User: How does this 88-residue minibinder sit on its target, a colicin D immunity protein domain-containing protein?

Target: MNQEKVKRILLGQIREYLDGEITKEEYEAMAEPFYSQYCHLIIETSFYKIFSETIPDCCIINVDEPGNEIEKERDFRKILTETYIRLKEVL

Starting design: MKKKKEKRKARLEKKLRKLKRFLEELRIAAHNTLIYLLEEMEEKAKEEDGEEAIEEVEKKLSKFLRSYINQVGRILKKIEEIREELKQ

The predicted pose of the binder on its target:
């Protein structure tokens, strides 16, 4: 496992969700342990800064809030789409 | 009435458990990162230009610590919010 592979896998997990291949819950369950296990390989990169400042908040910290489920899923997808674009720019 | 209150409590308690579990995962990530950087620092200290290499490792450590502290802070704030909601 190296820096480039970690970035590609994290980015690919977001893509799988956005393409509808996995559910939000499946993405969160897959990404959380991978991030905690391998984030040390990318800590010096802009990729890590962008990822660590956005993804944990929307996936873990702010999850399961009461409210309109359609709006929450739409907002979640918007954040993941914007983050995906930013992450791809700094590979 | 009783069902609604129990569902809200169960949702909040489940979320609290998820946040505490993630906090433990962050602790594990921090432990692994510190060991990794300390080993890199020891390796660099053996090189001819070791002081410059050590400074670069210190930059990585500083960036990691800022990110870690910010993540922990957001989690602790959310945990406090949930504890207050449980009192309602």
């Amino acid at each position: 496992m190296n820096q480039e592979k970690v970035k590609r896998i994290l980015l690919g997990q977001i893509r799988e969700y956005l393409d509808g291949e996995i559910t939000k819950e499946e993405y969160e369950a897959m990404a959380e342990p991978f991030y905690s296990q391998y984030c040390h390989l990318i800590i010096e990169t802009s990729f890590y800064k962008i990822f660590s400042e956005t993804i944990p908040d929307c996936c873990i910290i702010n999850v399961d809030e009461p409210g309109n489920e359609i709006e929450k899923e739409r907002d979640f997808r918007k954040i993941l789409t914007e983050t995906y674009i930013r992450l791809k720019e700094v590979l | 009435m009783k069902k609604k209150k129990e569902k809200r409590k169960a949702r909040l308690e489940k979320k609290l458990r998820k946040l505490k579990r993630f906090l433990e995962e962050l602790r594990i990530a921090a432990h692994n990162t510190l060991i990794y950087l300390l080993e890199e620092m020891e390796e660099k200290a053996k090189e001819e230009d070791g002081e410059e290499a050590i400074e670069e490792v210190e930059k990585k450590l500083s960036k990691f610590l800022r990110s870690y502290i910010n993540q922990v802070g957001r989690i602790l704030k959310k945990i406090e919010e949930i504890r207050e909601e449980l009192k309602q």

Model: It has no reliable placement on the target. All structures and binding effects here are computed, not measured. This design is the first baseline, and a variant takes over only by improving on it. Substitutions are always in the binder.

User: Claim: the variant with p.Glu25Asn, p.Glu40Lys and p.Glu81Arg binds about as well as the baseline. True or false?

Model: Glu25 and Glu40 in helix 1 and Glu81 in helix 2 start without defined partners. False: predicted binding is far better, making this the baseline. Asn25 hydrogen-bonds to target Glu32 and meets target Ser36, while Lys40 and Arg81 form salt bridges with target Glu44 and Asp64, respectively. Together, the substitutions probably replace repulsion from an acidic surface with attraction.

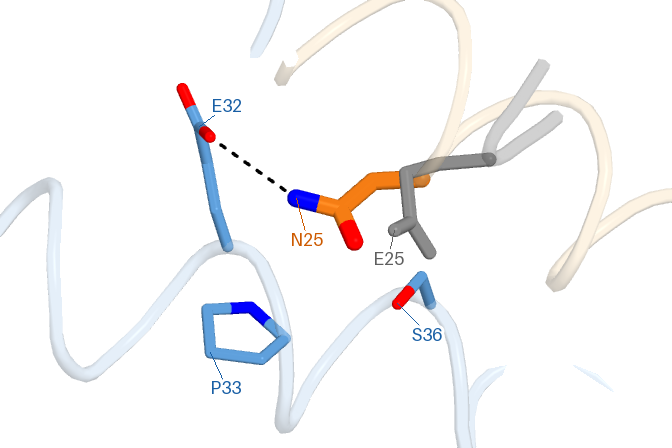
Binder p.Glu25Asn, with the old side chain gray, the new one orange, and target Glu32, Pro33 and Ser36 blue. In every panel, a dashed line is a polar contact in that particular model; the discussion ignores those that don't recur across predictions.

User: Do p.Leu19Thr and p.Arg74Tyr leave binding intact?

Model: Leu19 in helix 1 rests against target Val63, and Arg74 in helix 2 pairs with target Asp57. No, predicted binding is severely impaired, with no dependable placement. Losing a hydrophobic contact and a charge pair together may be responsible.

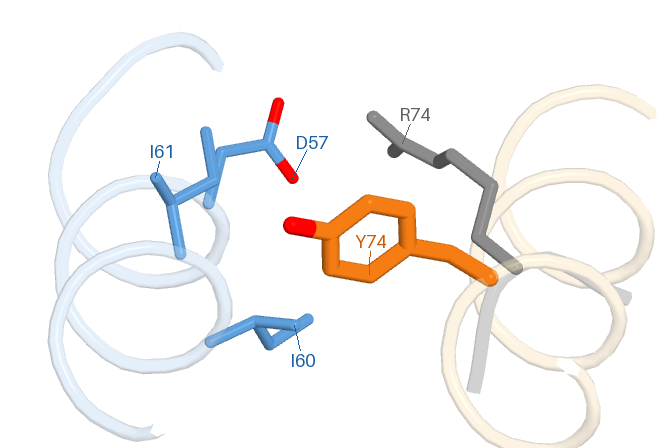
Binder p.Arg74Tyr with target Asp57, Ile60 and Ile61.

User: Do p.Phe22Tyr, p.Phe64Met and p.Lys78Asn reduce affinity?

Model: Phe22 in helix 1 lies against target Glu32, Pro56 and Ile60. In helix 2, Phe64 contacts target Ile43 and Lys78 pairs with target Asp64. Yes, predicted affinity falls. Tyr22 exchanges target Pro56 for Cys59, Met64 has no lasting contact, and Asn78 touches target Asp64 without a salt bridge. Poorer hydrophobic packing may contribute, but no substitution is isolated.

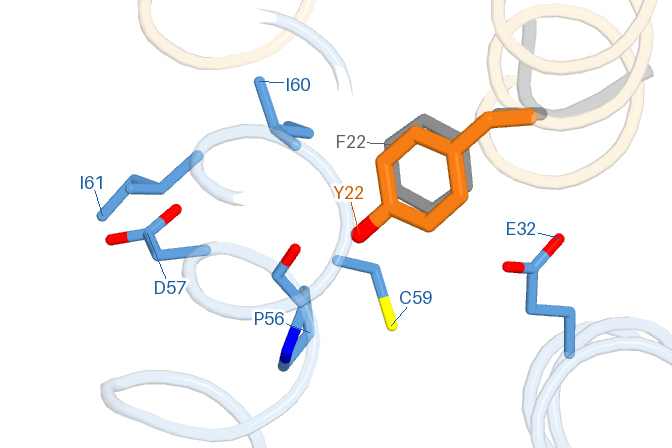
Binder p.Phe22Tyr with target Glu32, Pro56, Cys59 and Ile60.

User: If the baseline acquires p.Lys14Thr, p.Phe22Leu and p.Lys78Ser, which way does binding move?

Model: Lys14 in helix 1 pairs with target Glu25, and Phe22 and Lys78 sit as just described. Probably nowhere: modelled binding stays flat, so the baseline stands. Thr14 loses its partner, but Leu22 contacts target Glu32, Cys59 and Ile60, and Ser78 hydrogen-bonds to target Asp64. New hydrogen bonds from binder Asn32 and Gln71 may help offset the lost salt bridges.

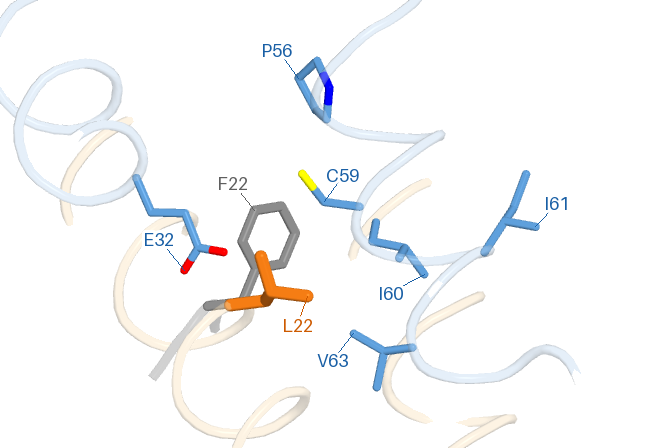
Binder p.Phe22Leu with target Glu32, Pro56, Cys59 and Ile60.

User: Verdict on p.Ala53Glu with p.Glu56Arg?

Model: Neither helix 2 residue has a lasting target contact beforehand. The pair is predicted to be beneficial and is carried forward. Arg56 forms a salt bridge with target Glu44, while binder Lys60 loses its own. Binder Glu53 sits unfavorably near that same acid, so the charge reversal at position 56 plausibly outweighs this cost.

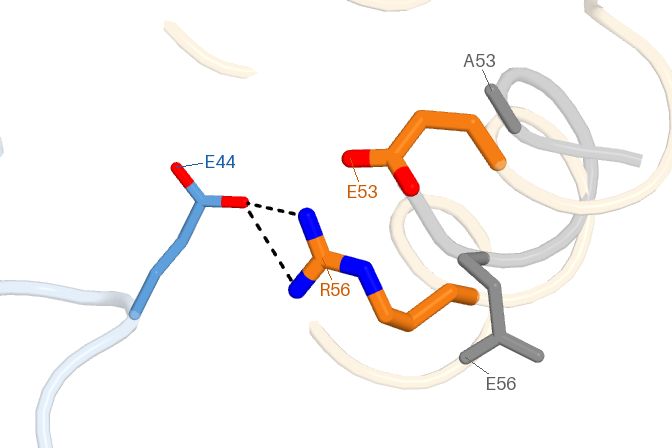
Binder p.Ala53Glu and p.Glu56Arg with target Glu44.

User: Is the variant with p.Leu26Ile, p.Glu43Lys and p.Arg74Met worse than the baseline?

Model: In helix 1, Leu26 grazes target Ser36 and Glu43 has no steady partner; Arg74 pairs with target Asp57. No, predicted binding is comparable, and the baseline stays. Ile26 and Lys43 add no contacts, while Met74 lies against target Asp57, Ile60 and Ile61. That packing, plus a hydrogen bond from binder Gln71 to target Asp57, may compensate for salt bridges lost at binder positions 74 and 78.

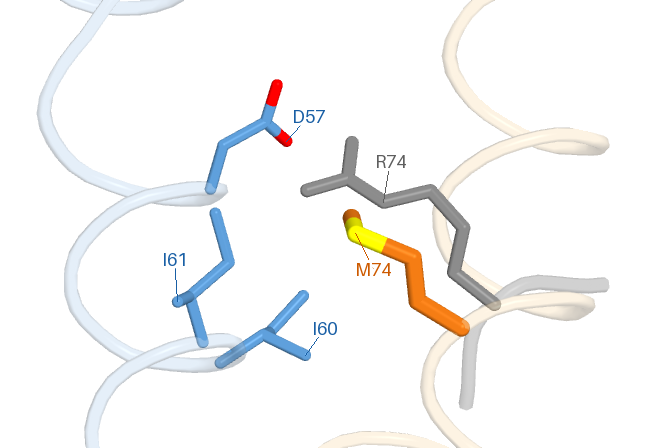
Binder p.Arg74Met with target Asp57, Ile60 and Ile61.

User: Claim: with p.Phe22Ala, p.Ile28Thr and p.Tyr36Glu, binding stays about equal. True or false?

Model: Along helix 1, Phe22 now contacts target Glu32, Cys59 and Ile60, and Ile28 meets target Ser36. Tyr36 rests against target His40 and Ile43 and hydrogen-bonds to target Glu44. False: predicted binding is far worse, with no reliable docking. The substitutions strip away nonpolar surface and probably bring an acid near target Glu44.

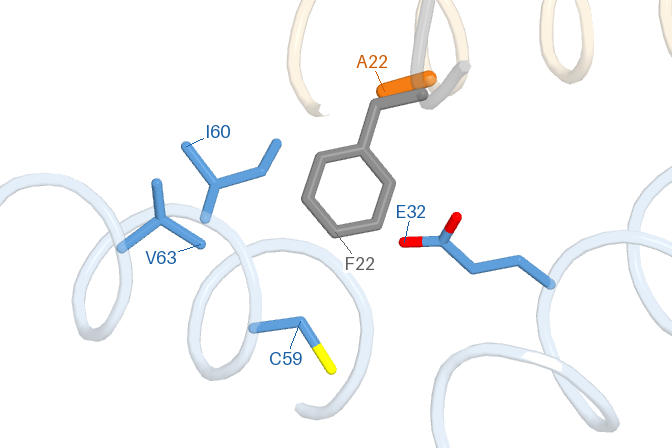
Binder p.Phe22Ala with target Glu32, Cys59, Ile60 and Val63.

User: Does binding survive p.Arg21Gly, p.Tyr36Met and p.Arg74Tyr intact?

Model: Arg21 in helix 1 brushes target Glu32, Tyr36 engages target His40, Ile43 and Glu44, and Arg74 pairs with target Asp57. No, modelled binding suffers greatly, and the placement becomes uncertain. Glycine may weaken the helix, methionine lacks tyrosine's hydroxyl, and a rigid ring may fit position 74 less well than flexible arginine or methionine.

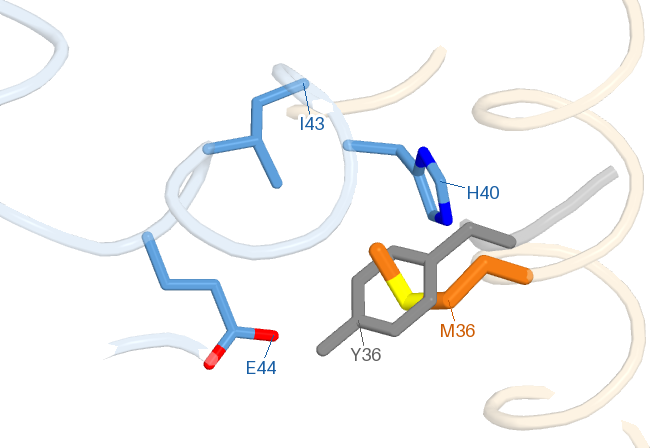
Binder p.Tyr36Met with target His40, Ile43 and Glu44.

User: Do p.Leu37Ala and p.Ile82Ala lower affinity?

Model: Leu37 in helix 1 only skims target Ile43, as Ile82 in helix 2 does target Asp64. Yes, predicted affinity drops sharply. Neither alanine keeps a steady contact. Binder Thr33 loses target Ile43, although binder Phe64 gains it, and Lys40 loses its salt bridge to target Glu44. The larger side chains may support the helices and position their neighbors.

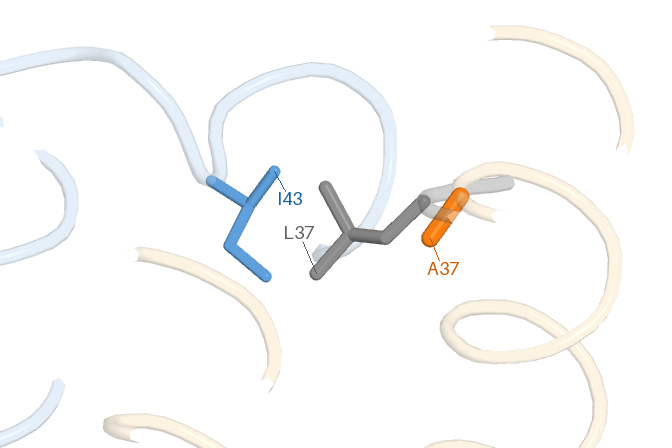
Binder p.Leu37Ala with target Ile43.

User: Suppose the baseline gains p.Val57Asn and p.Ile75Gln. Where does binding go?

Model: In helix 2, Val57 lightly touches target Glu44 and Ile75 sits against target Ile60. Steeply downward, the prediction says, leaving no trustworthy arrangement. Polar amides may disrupt hydrophobic packing, either against target Ile60 or within the binder.

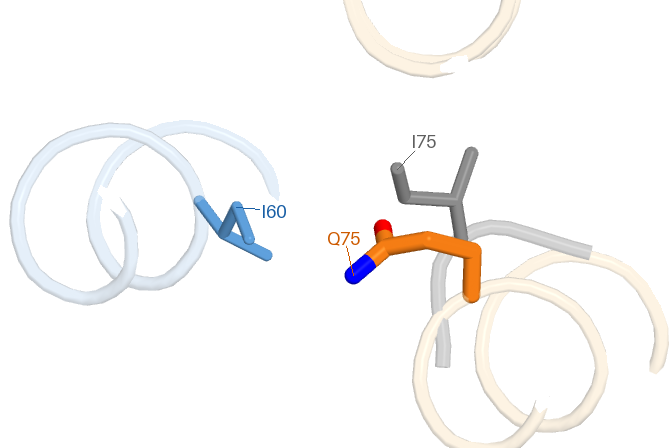
Binder p.Ile75Gln with target Ile60.

User: What is the verdict on p.Leu37Ile with p.Lys60Ala?

Model: Leu37 skims target Ile43, and Lys60 in helix 2 lies against target Glu44. The predicted effect is detrimental. Ile37 keeps the light contact and Ala60 meets target Ile43 and Glu44, but that glutamate loses its hydrogen bond with binder Tyr36, packing with Lys40 and salt bridge with Arg56. Disturbing this network probably explains the decline.

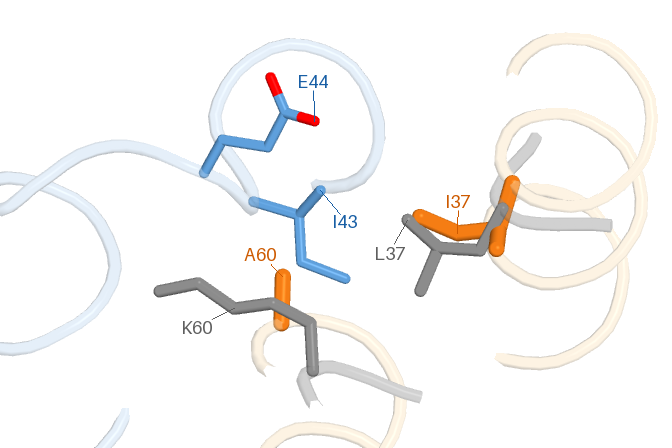
Binder p.Lys60Ala and p.Leu37Ile with target Ile43 and Glu44.

User: Does the variant with p.Lys9Arg and p.Thr33Val bind worse than the baseline?

Model: In helix 1, Lys9 has no steady partner and Thr33 contacts target Ile43. No, it is predicted to bind better and becomes the baseline. Val33 reaches target His40 as well as Ile43, and binder Asn32 takes over from Asn25 in hydrogen-bonding to target Ser36. Valine, similar in shape to threonine but nonpolar, probably suits this patch, though Arg9 could contribute without a steady contact.

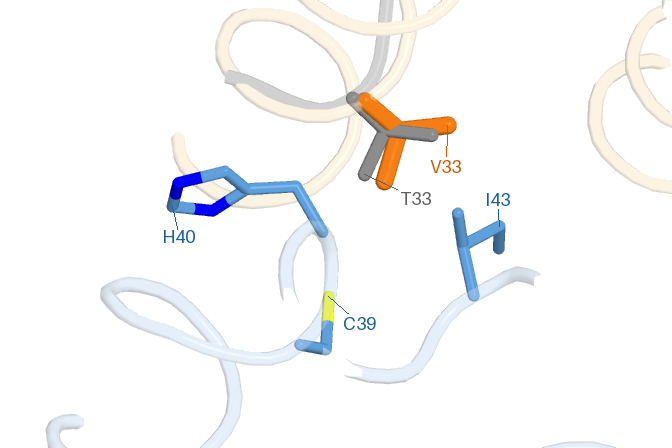
Binder p.Thr33Val with target Cys39, His40 and Ile43.

User: Claim: the variant with p.Lys15Asn and p.Gln71Leu roughly matches the baseline. True or false?

Model: Lys15 in helix 1 lies along target Val63 and Asp64, and Gln71 in helix 2 meets target Ile60. False: computed binding is far worse, with no convincing placement. Asparagine lacks lysine's reach and charge, which may matter here, but this pair alone cannot separate the two effects.

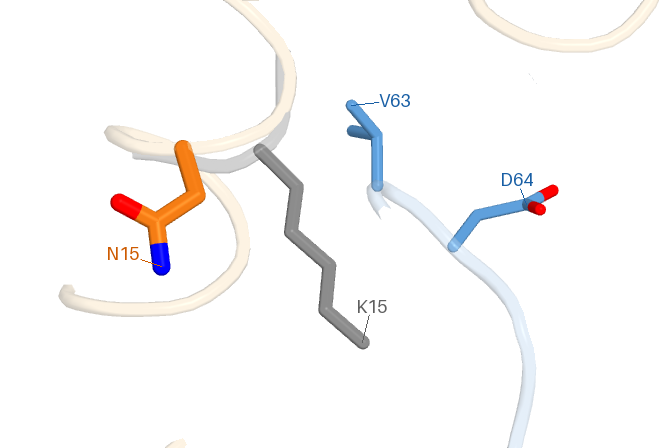
Binder p.Lys15Asn, overlaid on the baseline's pose, with target Val63 and Asp64.

User: Do p.Ala29Trp and p.Leu37Val preserve binding?

Model: Ala29 in binder helix 1 sits against target Ser36, and Leu37 grazes target Ile43. No, predicted binding is much weaker. Trp29 contacts target Tyr35, Ser36 and Cys39 and hydrogen-bonds to target Tyr48, yet Val37 loses touch and contacts shift at binder Lys15, Phe22 and Asn25. The bulky ring may displace the helix, and shortening residue 37 may remove support.

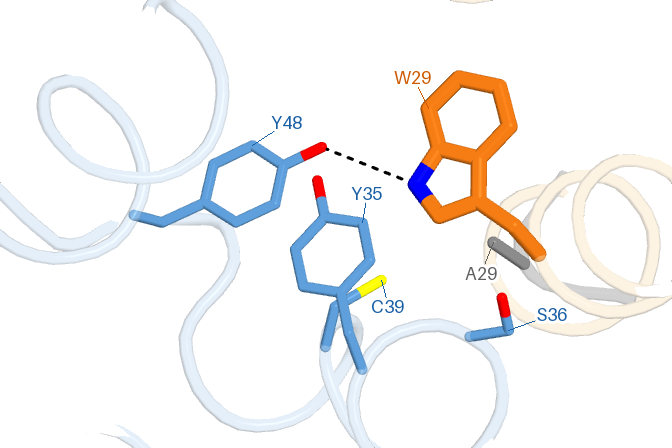
Binder p.Ala29Trp with target Tyr35, Ser36, Cys39 and Tyr48.

User: Is affinity reduced by p.Glu13Lys, p.Ile35Thr and p.Gln71Leu?

Model: Glu13 and Ile35 in helix 1 lack steady partners, while Gln71 meets target Ile60. No, expected affinity is about the same, and the baseline remains. Lys13 and Thr35 stay unengaged, and Leu71 brushes target Pro56 and Asp57. This tolerance points to p.Lys15Asn as the likelier cause of the earlier loss.

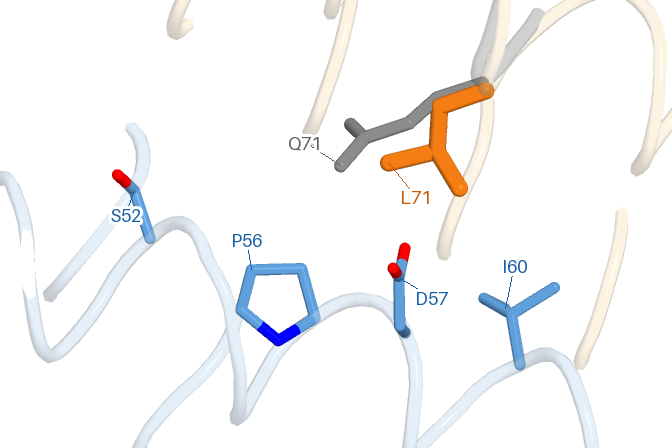
Binder p.Gln71Leu with target Ser52, Pro56, Asp57 and Ile60.

User: If the baseline takes on p.Phe22Met and p.Gln71Leu, which way does binding shift?

Model: Phe22 contacts target Glu32, Pro56 and Ile60, sharing the last with Gln71. Probably neither way: predicted binding is level, so neither substitution is kept. Met22 lies against target Glu32, Cys59, Ile60 and Val63, and Leu71 retains target Ile60. A sizeable nonpolar chain apparently can stand in for the ring.

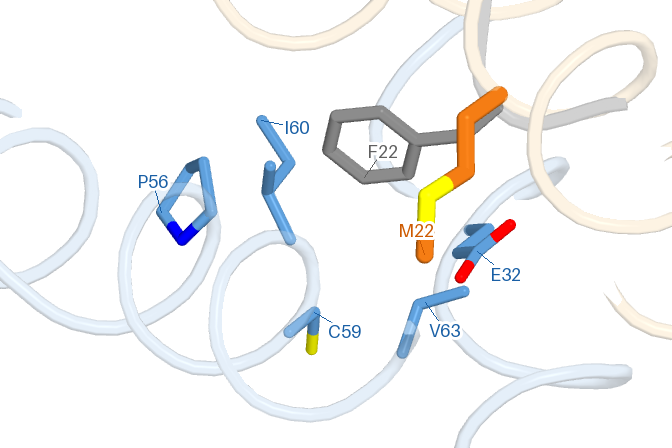
Binder p.Phe22Met with target Glu32, Pro56, Cys59, Ile60 and Val63.

User: Verdict on p.Lys14Leu with p.Lys63Leu?

Model: Lys14 pairs with target Glu25, while Lys63 in helix 2 sits near the like-charged target Lys49. The prediction is neutral, and the baseline holds. Neither leucine makes a lasting contact. Lost attraction and relieved repulsion may cancel, or both may matter little.

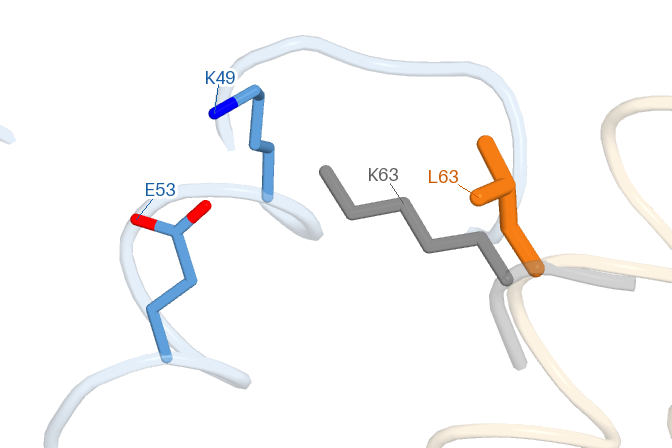
Binder p.Lys63Leu with target Lys49 and Glu53.

User: Which design comes out best overall?

Model: The one carrying p.Lys9Arg, p.Glu25Asn, p.Thr33Val, p.Glu40Lys, p.Ala53Glu, p.Glu56Arg and p.Glu81Arg. It has a confidently modelled interface and far better predicted binding than the start.

Final design: MKKKKEKRRARLEKKLRKLKRFLENLRIAAHNVLIYLLEKMEEKAKEEDGEEEIERVEKKLSKFLRSYINQVGRILKKIERIREELKQ

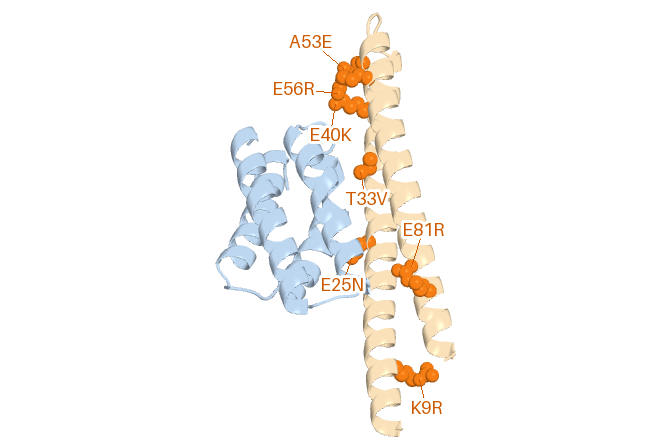
The whole final complex, with the target pale blue, the binder pale orange, and side chains differing from the start as orange spheres.

User: What does this target want from a binder?

Model: The predictions favor positive side chains facing its acids: binder Lys40 and Arg56 at target Glu44, and binder Lys15 and Arg81 near target Asp64. They also favor neutral Asn25 over glutamate near target Glu32 and Ser36. Salt bridges from binder positions 14, 74 and 78 appear replaceable.

They favor covering two hydrophobic patches as well. Binder Leu19, Ile75 and phenylalanine, leucine or methionine at position 22 cover target Ile60 and Val63. Binder Val33 and Tyr36 cover target His40 and Ile43, apparently supported by binder Leu37. Between the patches, small binder Ala29 fits against target Ser36.

Because the substitutions come in groups, individual preferences remain inferences. Still, the predictions argue against restoring the binder's acids at 25, 40, 56 and 81, shrinking its hydrophobic anchors drastically or making them polar, replacing Lys15 or Leu37, and placing bulky rings at 29 or 74.